Designing a minibinder for a Nicotiana zinc-binding domain

This site poses a problem of mixed chemistry: aromatic and aliphatic side chains lie among lysines and arginines, so a binder must cover greasy surface without stranding charges. The target is a reverse transcriptase zinc-binding domain-containing protein from Nicotiana, possibly just one domain of it, and the binder has 66 residues, with two helices joined by a loop. All structures and outcomes here are computed, with no laboratory measurement behind them.

Target sequence: MVGELRKVTWESIMYGNEARPKAVFITWLQQQDRLLTATRLESWGIQVENNCVMCKEVAETRDHLFAECAVGRQVWKKLMQWLQITWVNMSTWNQMQQWIEQNRKGKTVKANLVKMMFTEYVYAIWIERNNRLFAHKDNTCESMAREIAYSCHVRANSTTRLILQKYRFP

Starting binder: MKKKKKKKLKELEEKIVKEFLKDFKEFIKDYKSSGHDLSDLDPDEVAEEYFEQLHFSLMLIEKPSQ

Co-folded model of the target and the binder:
């Protein structure tokens, strides 16, 4: 028997997660650091420009794009404000992952929302990164957060949707 | 597109296809084991999301040094 498998966030996040299947897929890749970020392409021996297209300050890694980049952090902050969750300054991927792990436990409506919101957040960040590479249009953090909240509302089961009606995204 | 750049792009495409097939098989297994019904999953949509990375890889490829 393989030793006790480390419980990873993708396994726990996938169970009962009502987010869009394509967002679940992207999140499954993200959790295992399998998205084709610039630094992952470099690990394949491909020479690429690796600067993060979102903040333009540091190399694009999974950890930077989803947890450390100011753009993603602002989006996440707006989502926590939407759900009236006290902001915790999470500046590393480990801190974000630990927060998600703690807050997704159980079968409460809030736990289901955290799973869905995180999954749609990951998808939204990845799609925005791709869009900015084409130099078409930079969506604001407000617009991104609003779209994530909308996706959660559309996908939610009846019990979760009832609770979501109490939170108005401004 | 020049022959040399076209060959480089083809090699990248082949690698991405290989990675997709591996990742997709694993994802389907994990998706099912997580209690999801495969009828909820559109394979074309999943493939589209994965292969958008090909377009972005073209944008990230370093300018030819010459």
């Amino acid at each position: 028997m393989v030793g006790e498998l480390r419980k990873v966030t993708w396994e726990s996040i996938m169970y009962g997660n009502e987010a869009r299947p394509k967002a679940v897929f992207i999140t499954w890749l993200q959790q295992q650091d399998r998205l084709l970020t610039a630094t992952r392409l470099e690990s394949w021996g491909i020479q690429v420009e690796n600067n993060c297209v979102m903040c333009k300050e540091v190399a694009e890694t999974r950890d930077h794009l989803f947890a450390e980049c100011a753009v993603g952090r602002q989006v996440w902050k707006k989502l926590m404000q939407w759900l009236q969750i006290t902001w915790v300054n999470m500046s590393t991927w480990n801190q974000m992952q630990q927060w998600i792990e703690q807050n997704r436990k159980g079968k409460t409506v809030k736990a289901n929302l955290v799973k869905m919101m995180f999954t749609e957040y990951v998808y939204a960040i990845w799609i925005e990164r791709n869009n900015r590479l084409f130099a078409h249009k930079d969506n604001t953090c407000e617009s991104m957060a609003r779209e994530i909240a909308y996706s959660c509302h559309v996908r939610a089961n009846s019990t979760t949707r009832l609770i979501l009606q109490k939170y108005r995204f401004p | 597109m020049k022959k040399k750049k076209k060959k480089k792009l083809k090699e990248l495409e082949e690698k991405i296809v290989k990675e997709f097939l591996k990742d997709f098989k694993e994802f389907i297994k994990d998706y099912k084991s997580s209690g999801h019904d495969l009828s909820d999953l559109d394979p074309d949509e999943v493939a589209e999301e994965y292969f958008e990375q090909l377009h972005f890889s073209l944008m990230l490829i370093e300018k030819p040094s010459q």

Each variant is made from, and compared with, the template, meaning the best design so far. Substitutions are always in the binder, and the residues they touch are the target's.

1. Q: In the first helix, Phe27 rests against the target's Met14, Val24, Phe25 and Trp28; in the second, Tyr50 touches Phe25 and Leu29. What do Phe27Ala and Tyr50Val do together? A: The modelled interface deteriorates. The binder shifts, Ala27 touches Trp28 and Arg34, and Val50 has no steady partner. Removing both rings probably leaves the hydrophobic patch poorly covered, though their shares cannot be separated.

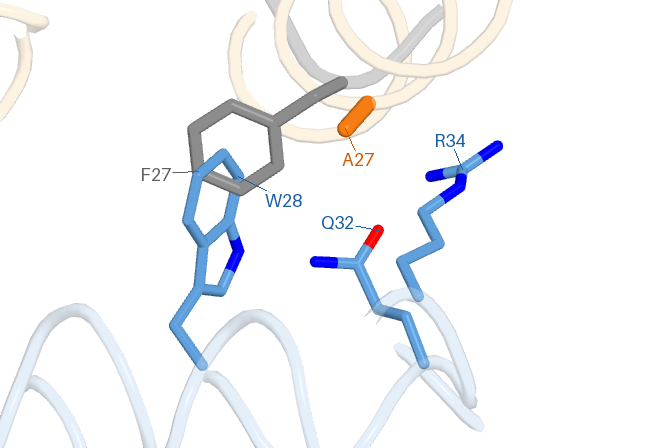
Phe27Ala near target Trp28, Gln32 and Arg34, with the old binder laid onto the new pose (old side chain gray, new one orange, target residues blue). The close-ups each come from a single predicted structure, whose polar contacts are dashed; the text counts only contacts that most of the models share.

2. Q: Lys15 lies against the target's Trp44, while Asp23 touches Trp28 and Leu29 and forms a salt bridge with Arg34. How does a variant combining Lys15Glu, Asp23Met and Phe27Ala fare? A: It scores far below the template. No reliable pose emerges, so new contacts cannot be described. Losing a salt bridge and a large ring together may be too much, and the charge reversal could also contribute.

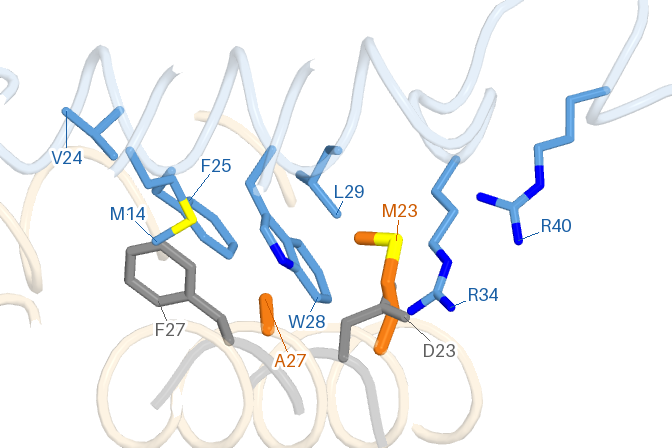
Asp23Met and Phe27Ala laid onto the earlier design's pose, near target Phe25, Trp28 and Arg34.

3. Q: Glu49, in the second helix, touches the target's Lys22 and hydrogen-bonds to Tyr123. What is the effect of Glu49Gln? A: It is predicted to be harmless, without any gain, and the template stays. Gln49 gives up those partners and lies against Ile26, suggesting that a negative charge is dispensable here.

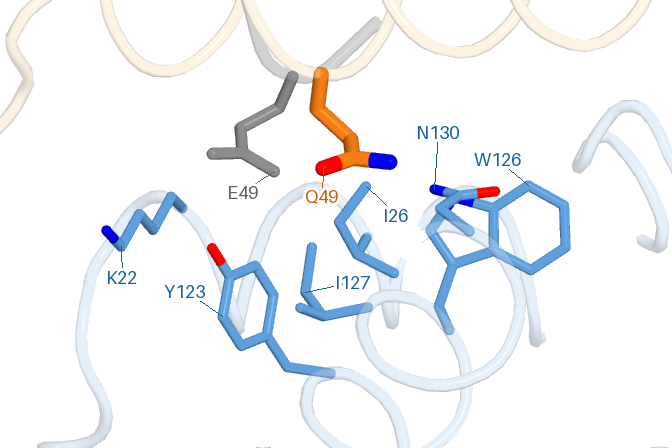
Glu49Gln among target Lys22, Ile26 and Tyr123.

4. Q: With Asp23 paired to the target's Arg34 and Phe27 on the hydrophobic patch, what follows from Asp23Ala plus Phe27His? A: The pair is predicted to be harmful. Ala23 only grazes the target, while His27 keeps Met14, Phe25 and Trp28 but misses Val24. Either the lost salt bridge or the smaller, more polar ring could be responsible.

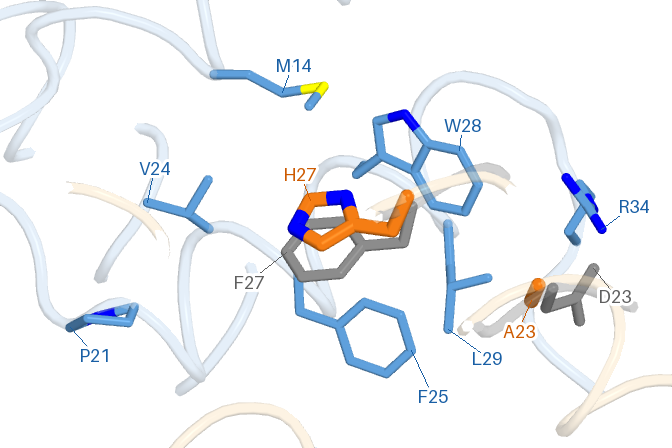
Phe27His and Asp23Ala beside target Met14, Phe25, Trp28 and Arg34.

5. Q: Glu26 touches the target's Trp28 and pairs with Arg34, Ser34 touches Met14, and Phe56 lies against Asn130, Leu133 and Phe134. What comes of Glu26Asp, Ser34Ala and Phe56Asn? A: The modelled interface improves, and all three enter the template. Asp26 keeps only Trp28, Asn56 keeps only Phe134, and Ala34 adds Tyr15. The binder's Glu19 picks up a salt bridge to Arg34, and its Phe20 meets Phe25. Better seating of the first helix may explain the gain, but no single substitution can take credit.

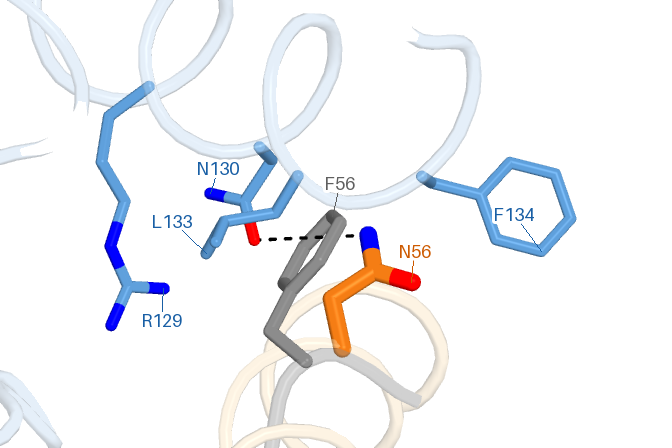
Phe56Asn near target Asn130, Leu133 and Phe134.

6. Q: Asp40, in the binder's loop, now touches the target's Pro21 and forms a salt bridge with Arg155. How does Asp40Ser compare? A: It scores below the template. Ser40 makes no lasting contact, and the binder's Leu60 and Ile61 lose Leu133 and Val48, respectively. The short, neutral serine cannot replace an ion pair that probably steadies the loop on the target.

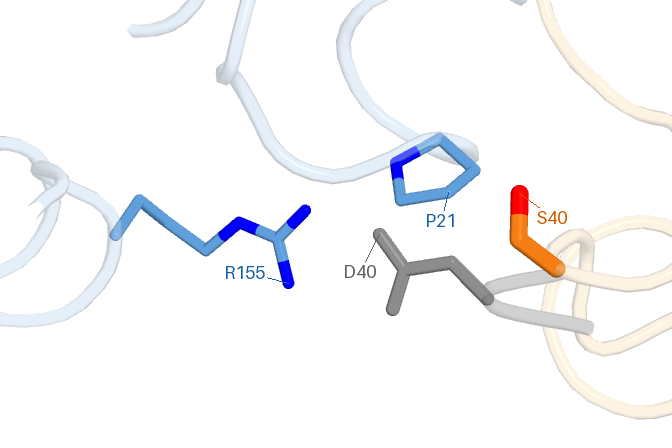
Asp40Ser beside target Pro21 and Arg155.

7. Q: Leu12, early in the first helix, sits against the target's Trp44 and Ile46. What does Leu12Arg do? A: The modelled interface deteriorates sharply. Arg12 keeps Ile46 and hydrogen-bonds to the backbone of Gly45, but leaves Trp44, and the binder's Glu19 loses Arg34. The new polar bond apparently cannot make up for nonpolar packing on the tryptophan.

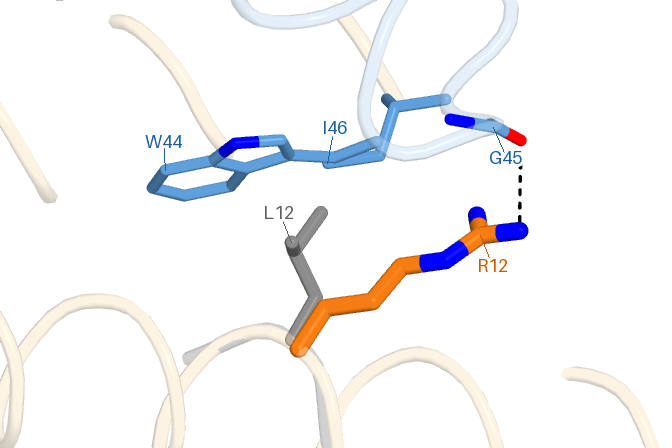
Leu12Arg beside target Trp44, Gly45 and Ile46.

8. Q: Lys29, in the first helix, has no steady target partner. What happens with Lys29Glu? A: The reversal is predicted to be harmless, and the template is unchanged. Glu29 also finds no partner, which probably explains why its charge matters so little. The binder's Leu60 loses Leu133 without evident cost.

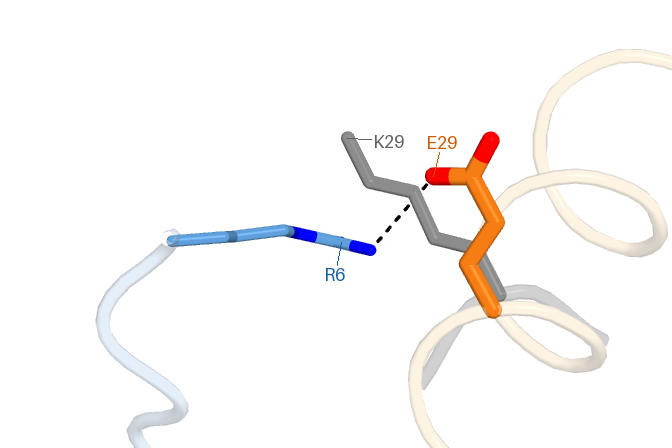
Lys29Glu with target Arg6.

9. Q: Asp26 touches the target's Trp28, and Val46, in the second helix, touches Lys22 and Phe25. How do Asp26Trp and Val46Glu fare together? A: The variant scores below the template. Trp26 adds Val2, and Glu46 forms a salt bridge with Lys22 but leaves Phe25. The binder's Asp23 also loses Leu29. Uncovering Phe25 or introducing a bulky ring may cost more than the new contacts return.

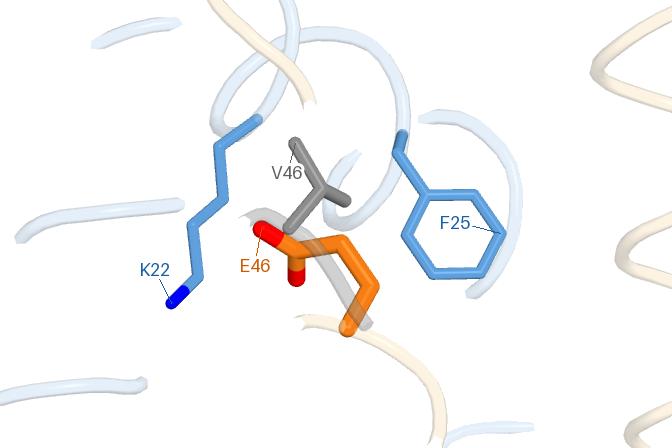
Val46Glu beside target Lys22 and Phe25.

10. Q: Phe24 rests on the target's Phe25, Phe27 covers the surrounding patch, and Gln53, in the second helix, hydrogen-bonds to Trp126 and touches Asn130. What results from Phe24Met, Phe27Ile and Gln53Val? A: The set is predicted to be very harmful. The binder moves: Met24 has no steady contact, Ile27 lies on Trp28, Leu29 and Arg34, and Val53 touches Leu36 and Trp126 with no hydrogen bond. All three replacements are nonpolar, so greasiness alone seems insufficient without the right shape or polar group.

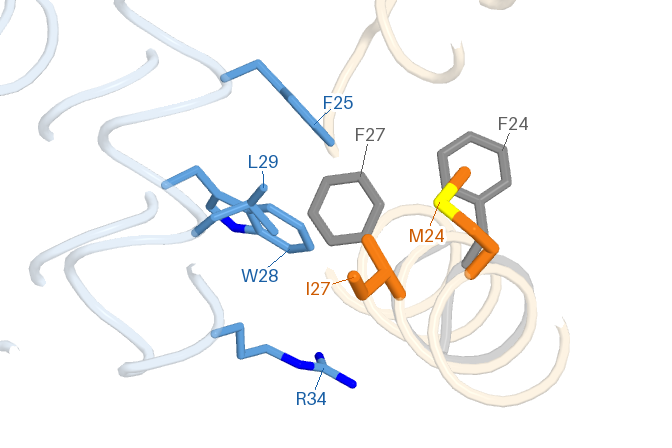
Phe27Ile and Phe24Met near target Phe25, Trp28, Leu29 and Arg34, with the old binder laid onto the new pose.

11. Q: Leu12 still contacts the target's Trp44 and Ile46. What is the effect of Leu12Tyr? A: The modelled interface deteriorates, though less than with arginine. Tyr12 likewise keeps Ile46 and loses Trp44. Both replacements are longer and more polar than leucine, whose compact branch probably fits better beside the tryptophan.

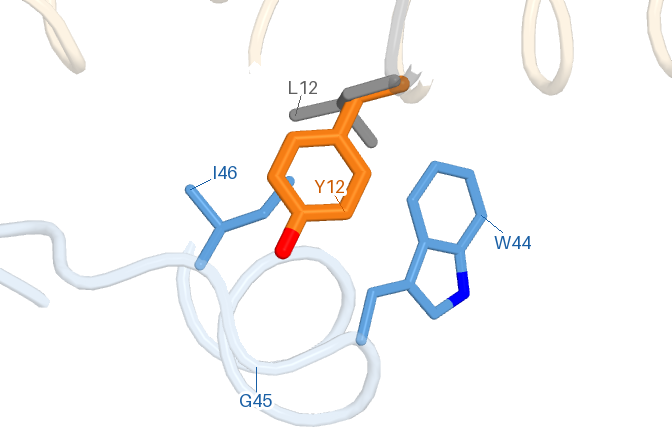
Leu12Tyr beside target Trp44, Gly45 and Ile46.

12. Q: In the second helix, Tyr50 now only brushes the target's Leu29, and Pro64 has no steady partner. What do Tyr50Phe and Pro64Ser do? A: They are predicted to be helpful together, and both are carried forward. Phe50 meets Leu36, while Ser64 remains free of the target. The binder's Gln53 also reaches Leu36, giving up its hydrogen bond to Trp126. Dropping the hydroxyl may suit these nonpolar surroundings, although removing proline could also help the helix.

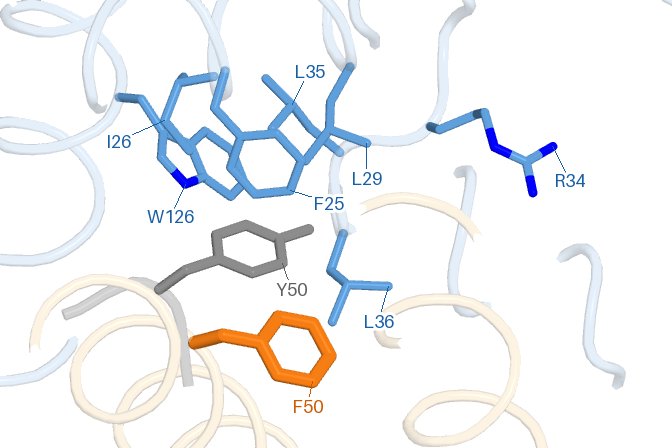
Tyr50Phe among target Phe25, Leu29, Leu36 and Trp126.

13. Q: The binder's Phe24 lies against the target's Phe25. How does Phe24Tyr compare? A: It scores far below the template. Tyr24 loses that contact, and elsewhere the binder's Leu12 leaves Trp44, its Glu19 leaves Arg34, and its Lys22 comes near that similarly charged arginine. The added hydroxyl may be hard to accommodate, unsettling the first helix.

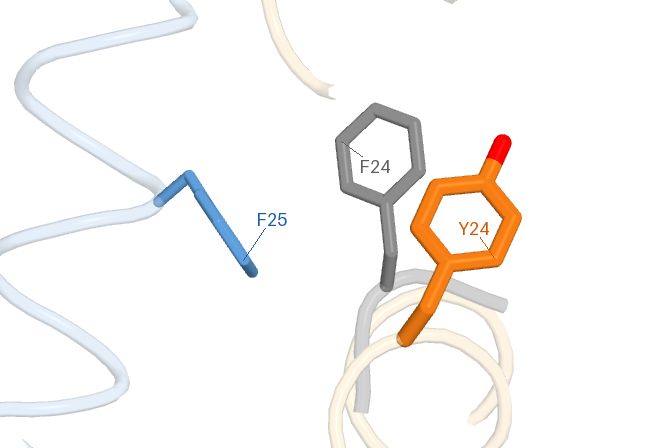
Phe24Tyr beside target Phe25.

14. Q: Ser57, in the second helix, only grazes the target's Leu41 and Phe134. What follows from Ser57Thr? A: The modelled interface improves, and Thr57 joins the template. Its own contacts are just as faint and do not explain the gain. However, the binder's Gln53 leaves Leu36 and hydrogen-bonds to Trp126 and Asn130, so the extra methyl may act indirectly by adjusting the helix.

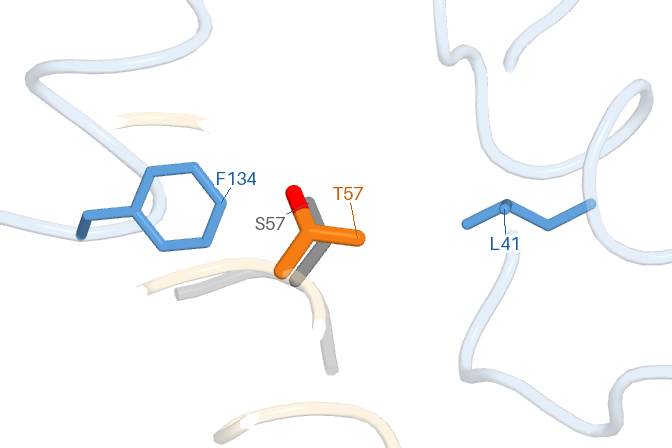
Ser57Thr near target Leu41 and Phe134.

15. Q: Asp23 still touches the target's Trp28 and Leu29 and pairs with Arg34, while Lys63, late in the second helix, has no steady contact. What comes of Asp23Ala plus Lys63Arg? A: The variant scores far below the template. Arg63 touches Phe134 and hydrogen-bonds to the backbone of Leu133, but Ala23 hardly reaches the target. The binder's Asp26 pairs with Arg34, evidently without making up the loss. Removing Asp23 is the likelier cause, given variants 2 and 4, though it is never changed alone.

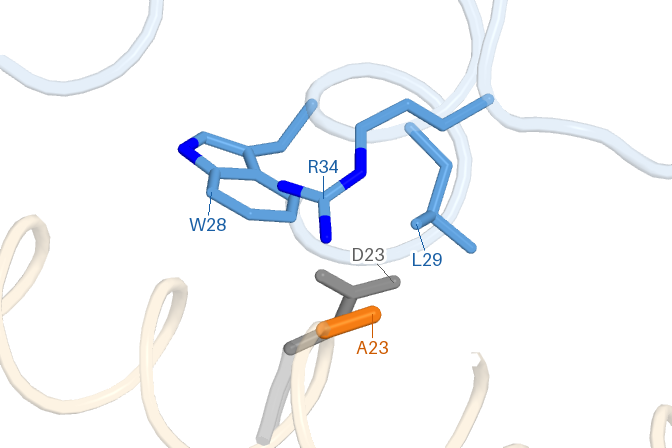
Asp23Ala beside target Trp28, Leu29 and Arg34.

16. Q: Asp26 touches the target's Trp28, the binder's loop residue Leu41 touches Pro21, and Thr57 grazes the target's Leu41 and Phe134. What do Asp26Asn, Leu41Val and Thr57Ser do? A: The combination is predicted to be harmful. Asn26 and Val41 keep their partners, and Ser57 grazes only Phe134. The binder's Gln53 loses its hydrogen bonds to Trp126 and Asn130, mirroring variant 14. That points to position 57, without clearing the other substitutions.

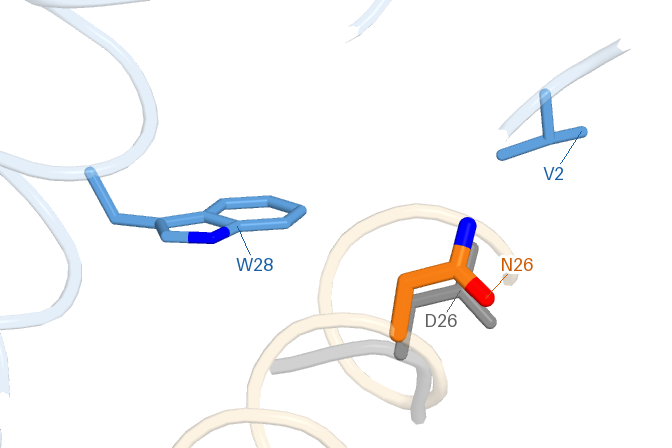
Asp26Asn near target Val2 and Trp28.

The best design overall is variant 14, which carries Glu26Asp, Ser34Ala, Tyr50Phe, Phe56Asn, Ser57Thr and Pro64Ser. It scores far above the starting binder, and its interface is predicted with confidence.

Final binder: MKKKKKKKLKELEEKIVKEFLKDFKDFIKDYKSAGHDLSDLDPDEVAEEFFEQLHNTLMLIEKSSQ

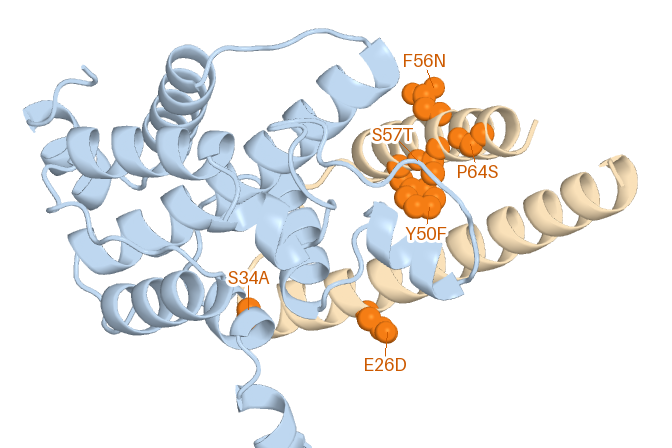
The whole final complex, with the target pale blue, the binder pale orange and side chains that differ from the start as orange spheres.

What does this target want from a binder? The predictions favor well-fitted nonpolar side chains along the first helix: leucine at 12 against the target's Trp44 and Ile46, phenylalanine at 24 against Phe25, and phenylalanine at 27 across Met14, Val24, Phe25 and Trp28. They also favor acids facing the target's arginines, with binder Glu19 and Asp23 at Arg34 and Asp40 at Arg155. In the second helix they favor threonine at 57, with Gln53 available for hydrogen bonds to the target's Trp126 and Asn130, and they lean toward nonpolar residues at 46 and 50. Support is firmest at binder positions 12, 24, 40 and 57, each changed alone.

Charge appears negotiable at binder positions 29 and 49. The predictions argue against longer, more polar residues at 12, a hydroxyl on the ring at 24, a smaller side chain at 27, and removal of the acid at 23 or 40. A new salt bridge or hydrogen bond is not expected to pay off when it costs established packing.